# Substitutions in a nanobody against a Belliella DUF6913 protein

The target is a DUF6913 domain-containing protein from Belliella, possibly represented here by a single domain.

Target sequence: MKIIKDEFIKSEIRKTRHLNTRKIAFPNTIHSVGILANDLQSFEQASDHLKVYFGENLKIDGYHGSILGYENEISSHDFSISGKPNEKILGFLSQNFDFIIVPTLKLSPYLLYLLVNSSCGFKIGFYSNENKEYLDLMIESQSKETETTIQQLLENFLKVKSAC

The site combines a helical surface bearing Glu44, Asp48 and Lys51 with strand residues around Ile60 and a loop containing Tyr70 and Glu71. It is largely acidic, with hydrophobic patches at Leu40, Phe43 and Val52.

The binder is a 118-residue nanobody that reaches the site mainly through its three CDR loops.

Starting sequence: QVQLQESGGGLVQAGGSLRLSCAASGTLSRYRRAGWYRQAPGKEREFVATISNDGSTLYADSVKGRFTISRDNAKNTVYLQMNSLKPEDTAVYYCAVREPGGVFAKYWGQGTQVTVSS

Predicted structure:
Amino acid sequence: MKIIKDEFIKSEIRKTRHLNTRKIAFPNTIHSVGILANDLQSFEQASDHLKVYFGENLKIDGYHGSILGYENEISSHDFSISGKPNEKILGFLSQNFDFIIVPTLKLSPYLLYLLVNSSCGFKIGFYSNENKEYLDLMIESQSKETETTIQQLLENFLKVKSAC
Amino acid sequence: QVQLQESGGGLVQAGGSLRLSCAASGTLSRYRRAGWYRQAPGKEREFVATISNDGSTLYADSVKGRFTISRDNAKNTVYLQMNSLKPEDTAVYYCAVREPGGVFAKYWGQGTQVTVSS
């Protein structure tokens, strides 16, 4: 069942990439940010750092791949057998984020579906062979700690923003 | 649902120190992030510090180097040691926790007043 869903979702991702002519647009102001992370800790760390850099009033939405019944989880249960997303996923895709942050080296198919199908004009995250096709600004993790890499990524984002 | 109770606030002269405590009515370690926030009169509530179960901490720039957050899971208590206090630190200080996977603090204490006189 999960393997069948995964193949349908991967097929939808490939179709979207071939049809997607997303225009990359660096955001003028930062009011709304999306987080897509494979694990709970990276999701929570990104959320905390975003609020430090952009304020407690920043609108933040996102998903992580924990399956322990926590808030903001995504799994195969959010897709039909044929790979169709539920209303929760469609709600995410309808949002106009100023940027999406991916503090993860490789997204699950469910999280990658969200990234690819988002109309968000600027996507940042960790560099990897898997991520390089999907992200506009990336940082290579020389550190062993995810939280330090998130901080460096946001500092680099702000440097790029100030140069525009 | 957890209940949080702050204590340790008060009046202190500039340059002084206070230690705030936040007692949780349940198992504090179930909340992977706990934090302190503050709200001065006429201002929005702002982030002060957070601490995770693994001991990692994050501080607002305005308090970095002067404030230290810590937690004692055996006592279900979060602390904020505030040194070198300035009049600008005058605020109501709130303890808060988030559900695992949450973005925003969900459970809040009643707050404790900190007043720093010049």

Every structure and binding outcome here comes from computation rather than experiment. Numbering is sequential along each chain and follows no antibody scheme. Substitutions are always in the binder, and each trial is compared with the baseline, the best design so far.

## Trial 1: R33T and G101R

Do R33T and G101R leave predicted binding better or worse than the baseline's?

Result: Far worse, with no reliable pose. In the baseline, Arg33 of CDR1 forms a salt bridge with target Asp48, and the Gly101 backbone in CDR3 hydrogen-bonds to target Glu44 and Asn72. Losing the bridge or crowding the glycine site could be responsible.

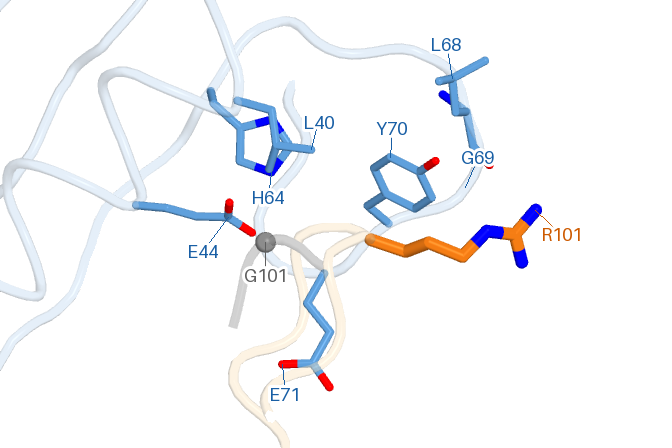
G101R, overlaid on the earlier pose, near target Glu44 and Tyr70, with the old side chain gray, the new one orange and target residues blue. Only one of the repeated predictions is pictured each time, with dashes for its possible hydrogen bonds; some don't hold up in repeat predictions, and the text doesn't count them.

## Trial 2: L58Y

Suppose L58Y is introduced: what happens to predicted binding?

Result: It falls sharply, and no pose can be trusted. Leu58 in CDR2 rests against target Asp48, His49 and Val52. A broad, rigid ring may fit poorly against this helix.

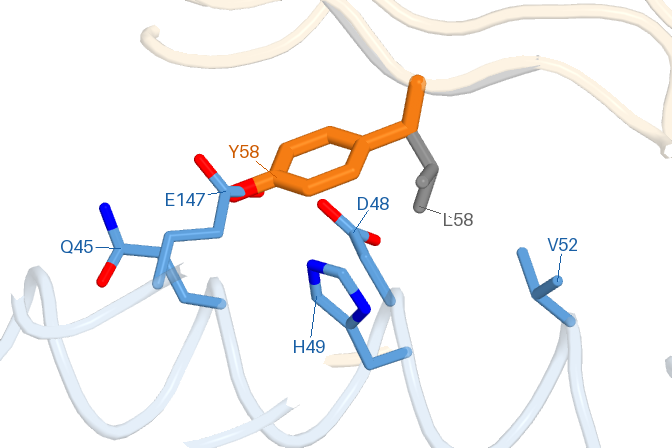
L58Y, overlaid on the earlier pose, beside target Asp48, His49 and Val52.

## Trial 3: R98Y and G101A

Is it true that R98Y with G101A would impair predicted recognition?

Result: True, and severely; the model finds no convincing pose. Arg98 in CDR3 pairs with target Asp48, despite the like charge of target Lys51 nearby. Tyrosine forfeits that salt bridge, while alanine adds a methyl where the backbone meets the target. Either could matter.

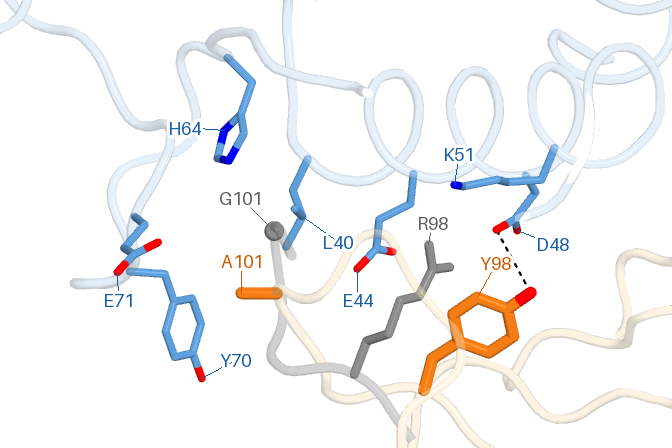
R98Y and G101A with target Glu44, Asp48 and Lys51.

## Trial 4: E99P

How does the E99P variant fare in prediction against the baseline?

Result: It fares much worse, and its placement is uncertain. Glu99 in CDR3 lies against target Glu71. Proline removes an acid beside an acid, but placing it just before the binder's Pro100 may distort the loop.

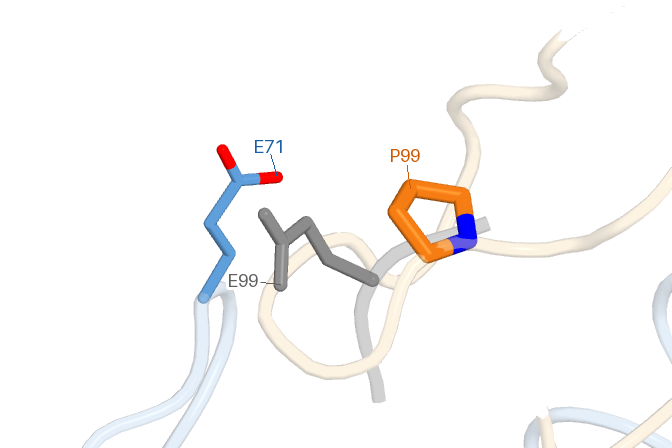
E99P beside target Glu71.

## Trial 5: L58F

Does L58F show enhanced predicted affinity?

Result: No, it is greatly diminished, without a dependable pose. Phenylalanine lacks tyrosine's hydroxyl yet fares similarly, suggesting that the ring itself suits the surface around target Val52 less than leucine does.

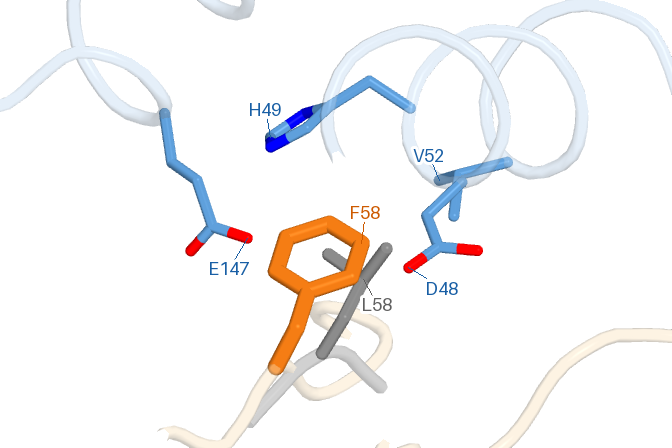
L58F near target Asp48, His49 and Val52.

## Trial 6: R32K

Is the R32K variant predicted to bind more strongly?

Result: No, it appears to bind far more weakly, and no clear pose emerges. Arg32 in CDR1 touches target Leu40 and forms a salt bridge with target Glu44. Lysine keeps the charge, so these contacts offer no simple explanation.

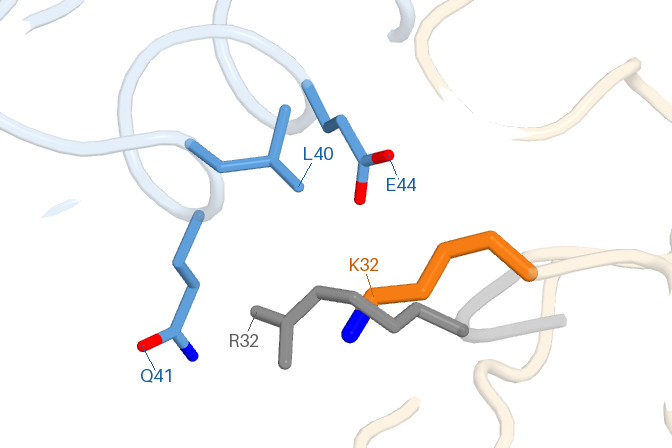
R32K near target Leu40, Gln41 and Glu44.

## Trial 7: P100Y

Does P100Y make modelled binding better or worse?

Result: Worse. Like proline, Tyr100 in CDR3 lies against target Tyr70 and shares a backbone hydrogen bond with target Glu71. Elsewhere, binder Arg32 stops packing on target Leu40, binder Arg33 stops packing on target Asp48, and binder Asp54 loses its hydrogen bond to target Gln41. The larger, less constrained residue may shift the nanobody.

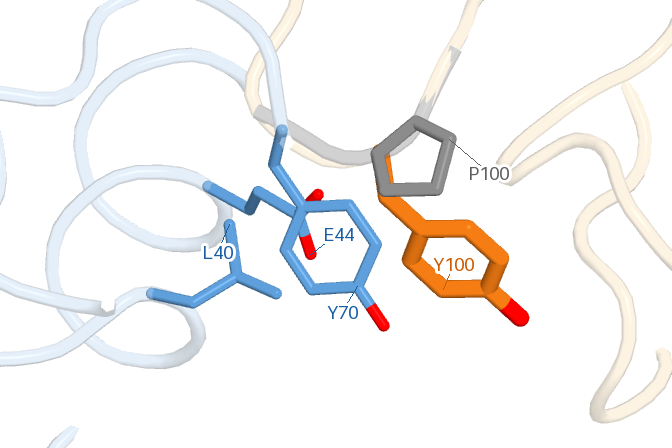
P100Y with target Leu40, Glu44 and Tyr70.

## Trial 8: T57E

If T57E is introduced, what is binding expected to do?

Result: It decreases steeply, with no credible pose. Thr57 in CDR2 has no lasting target contact, so contacts do not explain this. Added negative charge may be unwelcome near an acidic site.

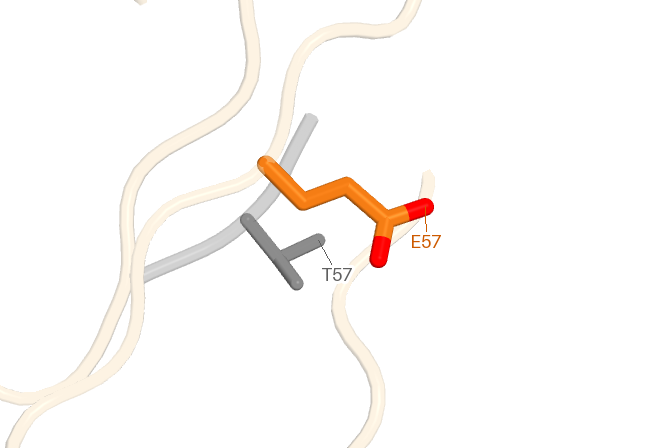
T57E, with no target residue close enough to draw.

## Trial 9: V103I

True or false: would V103I impair predicted recognition?

Result: False; recognition is predicted to improve. Ile103 in CDR3 keeps valine's packing on target Phe43 and Ile60 and its backbone hydrogen bond to target Lys51, and also reaches target Asp61. Binder Arg98 gains a hydrogen bond to target Ser47, and binder Phe104 now touches target Ile60. The extra carbon probably fills the space between helix and strand better. V103I joins the baseline.

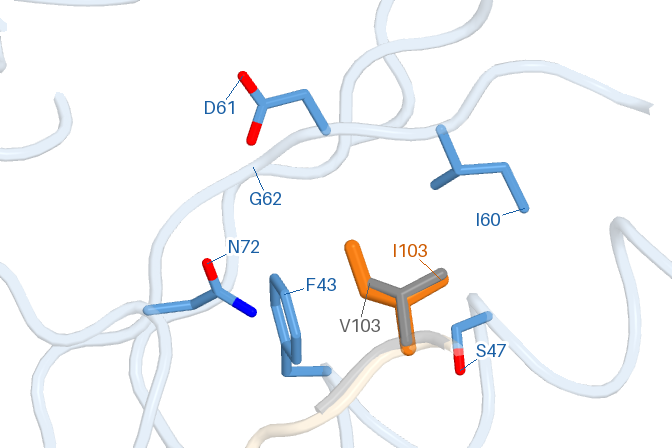
V103I among target Phe43, Ile60 and Asp61.

## Trial 10: P100M

How is P100M predicted to fare against the baseline?

Result: Much worse, with no settled pose. Methionine could pack on target Tyr70, but like tyrosine it lacks proline's backbone constraint, which may position the loop for bonding to target Glu71.

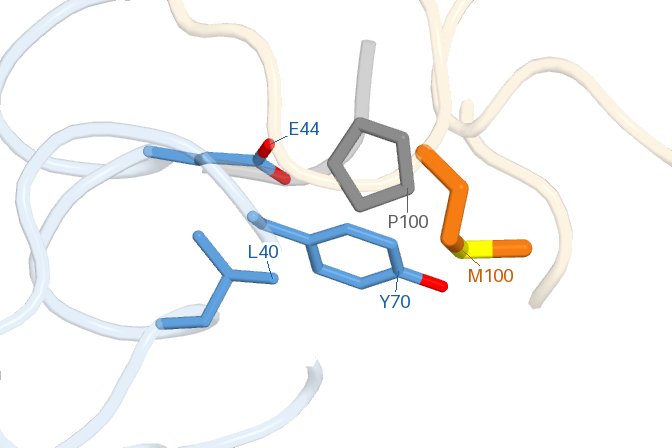
P100M near target Leu40, Glu44 and Tyr70.

## Trial 11: G101E

Does G101E enhance computed affinity?

Result: No, it is heavily diminished, and the pose is unreliable. Glycine lets the backbone approach target Glu44 and Asn72. Glutamate probably brings both crowding and repulsion near target Glu44 and Glu71.

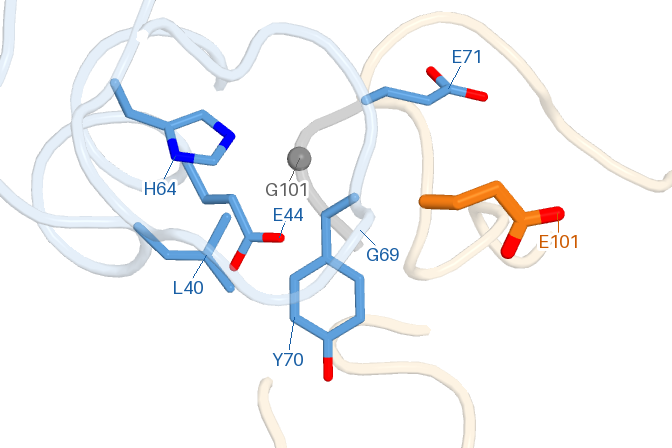
G101E, overlaid on the earlier pose, near target Glu44 and Glu71.

## Trial 12: G101D

Is G101D predicted to bind more strongly than the baseline?

Result: No, far more weakly, again without a trustworthy pose. A shorter acid does not help. The earlier alanine and arginine variants are consistent with a lack of room, although each carried another substitution.

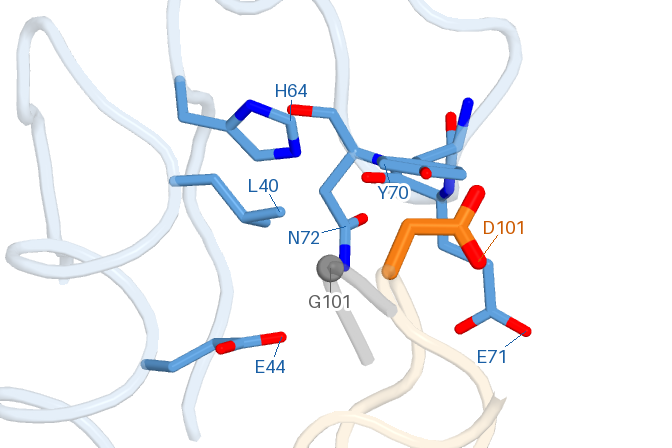
G101D, overlaid on the earlier pose, near target Glu44, Glu71 and Asn72.

## Trial 13: T50A and L58R

With T50A and L58R, is predicted binding better or worse?

Result: Worse. In CDR2, Thr50 grazes target Asp48, while Ala50 makes no stable contact. Arg58 still touches target Val52, trading leucine's other packing for a hydrogen bond to target His49 and a salt bridge with target Glu147.

However, the binder's framework residues Glu44 and Phe47 lose contact with target Asn57 and Val52, respectively, and binder Arg98 loses its bond to target Ser47. These losses may outweigh the gains, though neither substitution is isolated.

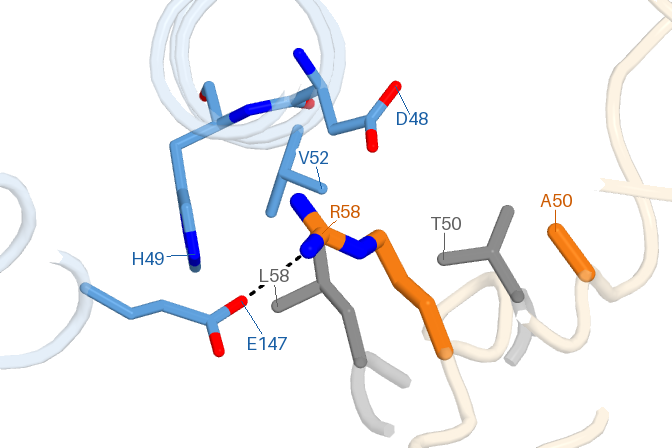
T50A and L58R with target Asp48, His49, Val52 and Glu147.

## Trial 14: S29A and I103V

What happens to modelled binding when S29A and I103V are introduced?

Result: It drops greatly. Position 29 in CDR1 has no persistent target contact with either residue. Val103 hydrogen-bonds through its backbone to target Ser47 and Lys51 but no longer reaches target Asp61, and binder Arg98 loses its bond to target Ser47. The direction agrees with trial 9, but the contacts hardly explain the size, and S29A may contribute.

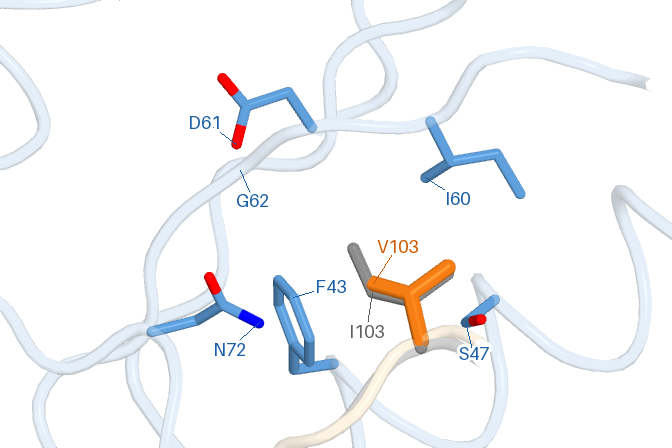
I103V among target Phe43, Ser47, Ile60 and Asp61.

## Trial 15: R32T

Would it be true to say that R32T impairs predicted recognition?

Result: Not true; it is predicted to improve. Thr32 replaces arginine's packing and salt bridge with a hydrogen bond to target Glu44, while binder Arg98 loses its bond to target Ser47. The contacts alone do not explain the gain. Given the lysine result, a compact polar group may matter more here than positive charge. R32T is carried forward.

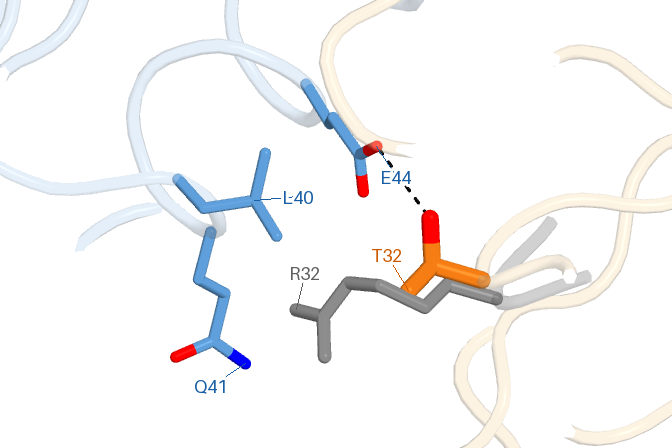
R32T near target Leu40, Gln41 and Glu44.

## Trial 16: R30I and F104N

How does the variant with R30I and F104N fare in prediction?

Result: It fares better. In CDR1, Arg30 has no regular target contact, whereas Ile30 brushes target Tyr70. In CDR3, Asn104 exchanges phenylalanine's packing on target Lys51 and Ile60 for a hydrogen bond to that lysine.

Binder Glu99 now packs on target Tyr70, though close to the like charge of target Glu71, and binder Pro100 reaches target Leu40. Binder Ile103 loses a backbone bond to target Ser47, and binder Lys106 a salt bridge with target Glu71. CDR3 may settle more favorably, but the credit cannot be divided. Both substitutions enter the baseline.

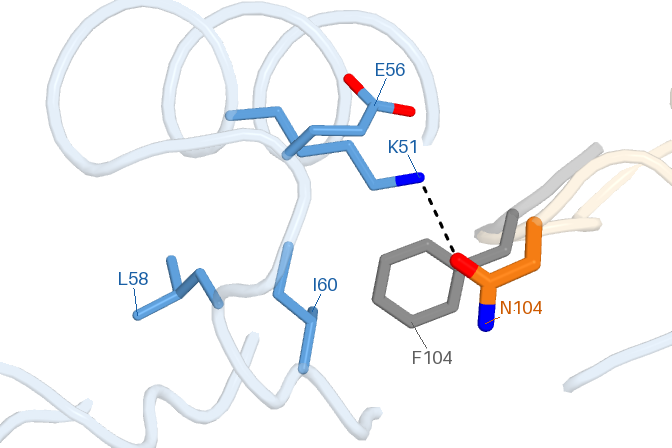
F104N near target Lys51, Glu56 and Ile60.

## Trial 17: N104W

Does N104W show enhanced predicted affinity over the baseline?

Result: No, it is diminished. Trp104 spreads over target Lys51, Glu56, Leu58 and Ile60 but gives up asparagine's hydrogen bond. A small polar partner for the lysine seems to suit this position better than broad aromatic contact.

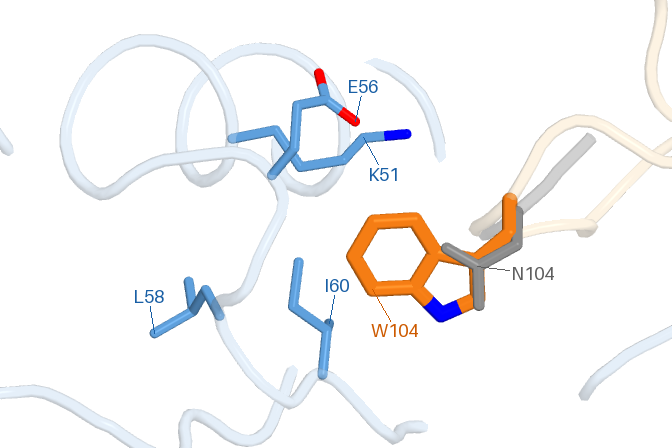
N104W against target Lys51, Glu56, Leu58 and Ile60.

## What this target wants from a binder

The best design carries R30I, R32T, V103I and F104N. It is predicted to bind far better than the starting nanobody, with a confidently modelled interface.

Final sequence: QVQLQESGGGLVQAGGSLRLSCAASGTLSIYTRAGWYRQAPGKEREFVATISNDGSTLYADSVKGRFTISRDNAKNTVYLQMNSLKPEDTAVYYCAVREPGGINAKYWGQGTQVTVSS

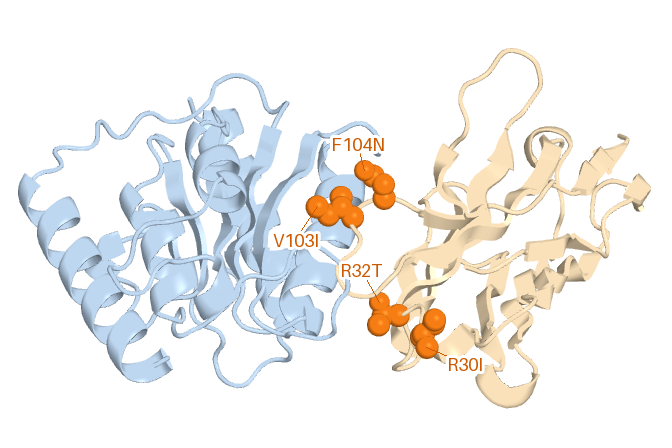
The whole final complex, target pale blue and binder pale orange, with side chains that differ from the start as orange spheres.

The predictions favor a CDR3 that keeps its shape, with Pro100 against target Leu40 and Tyr70 and Gly101 bonding through its backbone to target Glu44 and Asn72. They favor isoleucine at 103, against target Phe43, Ile60 and Asp61, and asparagine over tryptophan at 104, facing target Lys51.

Along the helix, they favor threonine at 32 for target Glu44 and leucine at 58 against target Asp48 and Val52. Binder Arg33 and Arg98 retain salt bridges with target Asp48, and binder Asp54 its hydrogen bond to target Gln41, although none is tested alone.

They disfavor aromatic rings at 58, lysine at 32, proline at 99, tyrosine or methionine at 100, and acidic side chains at 57 or 101. On this surface, close fit appears to count for more than added bulk or extra salt bridges.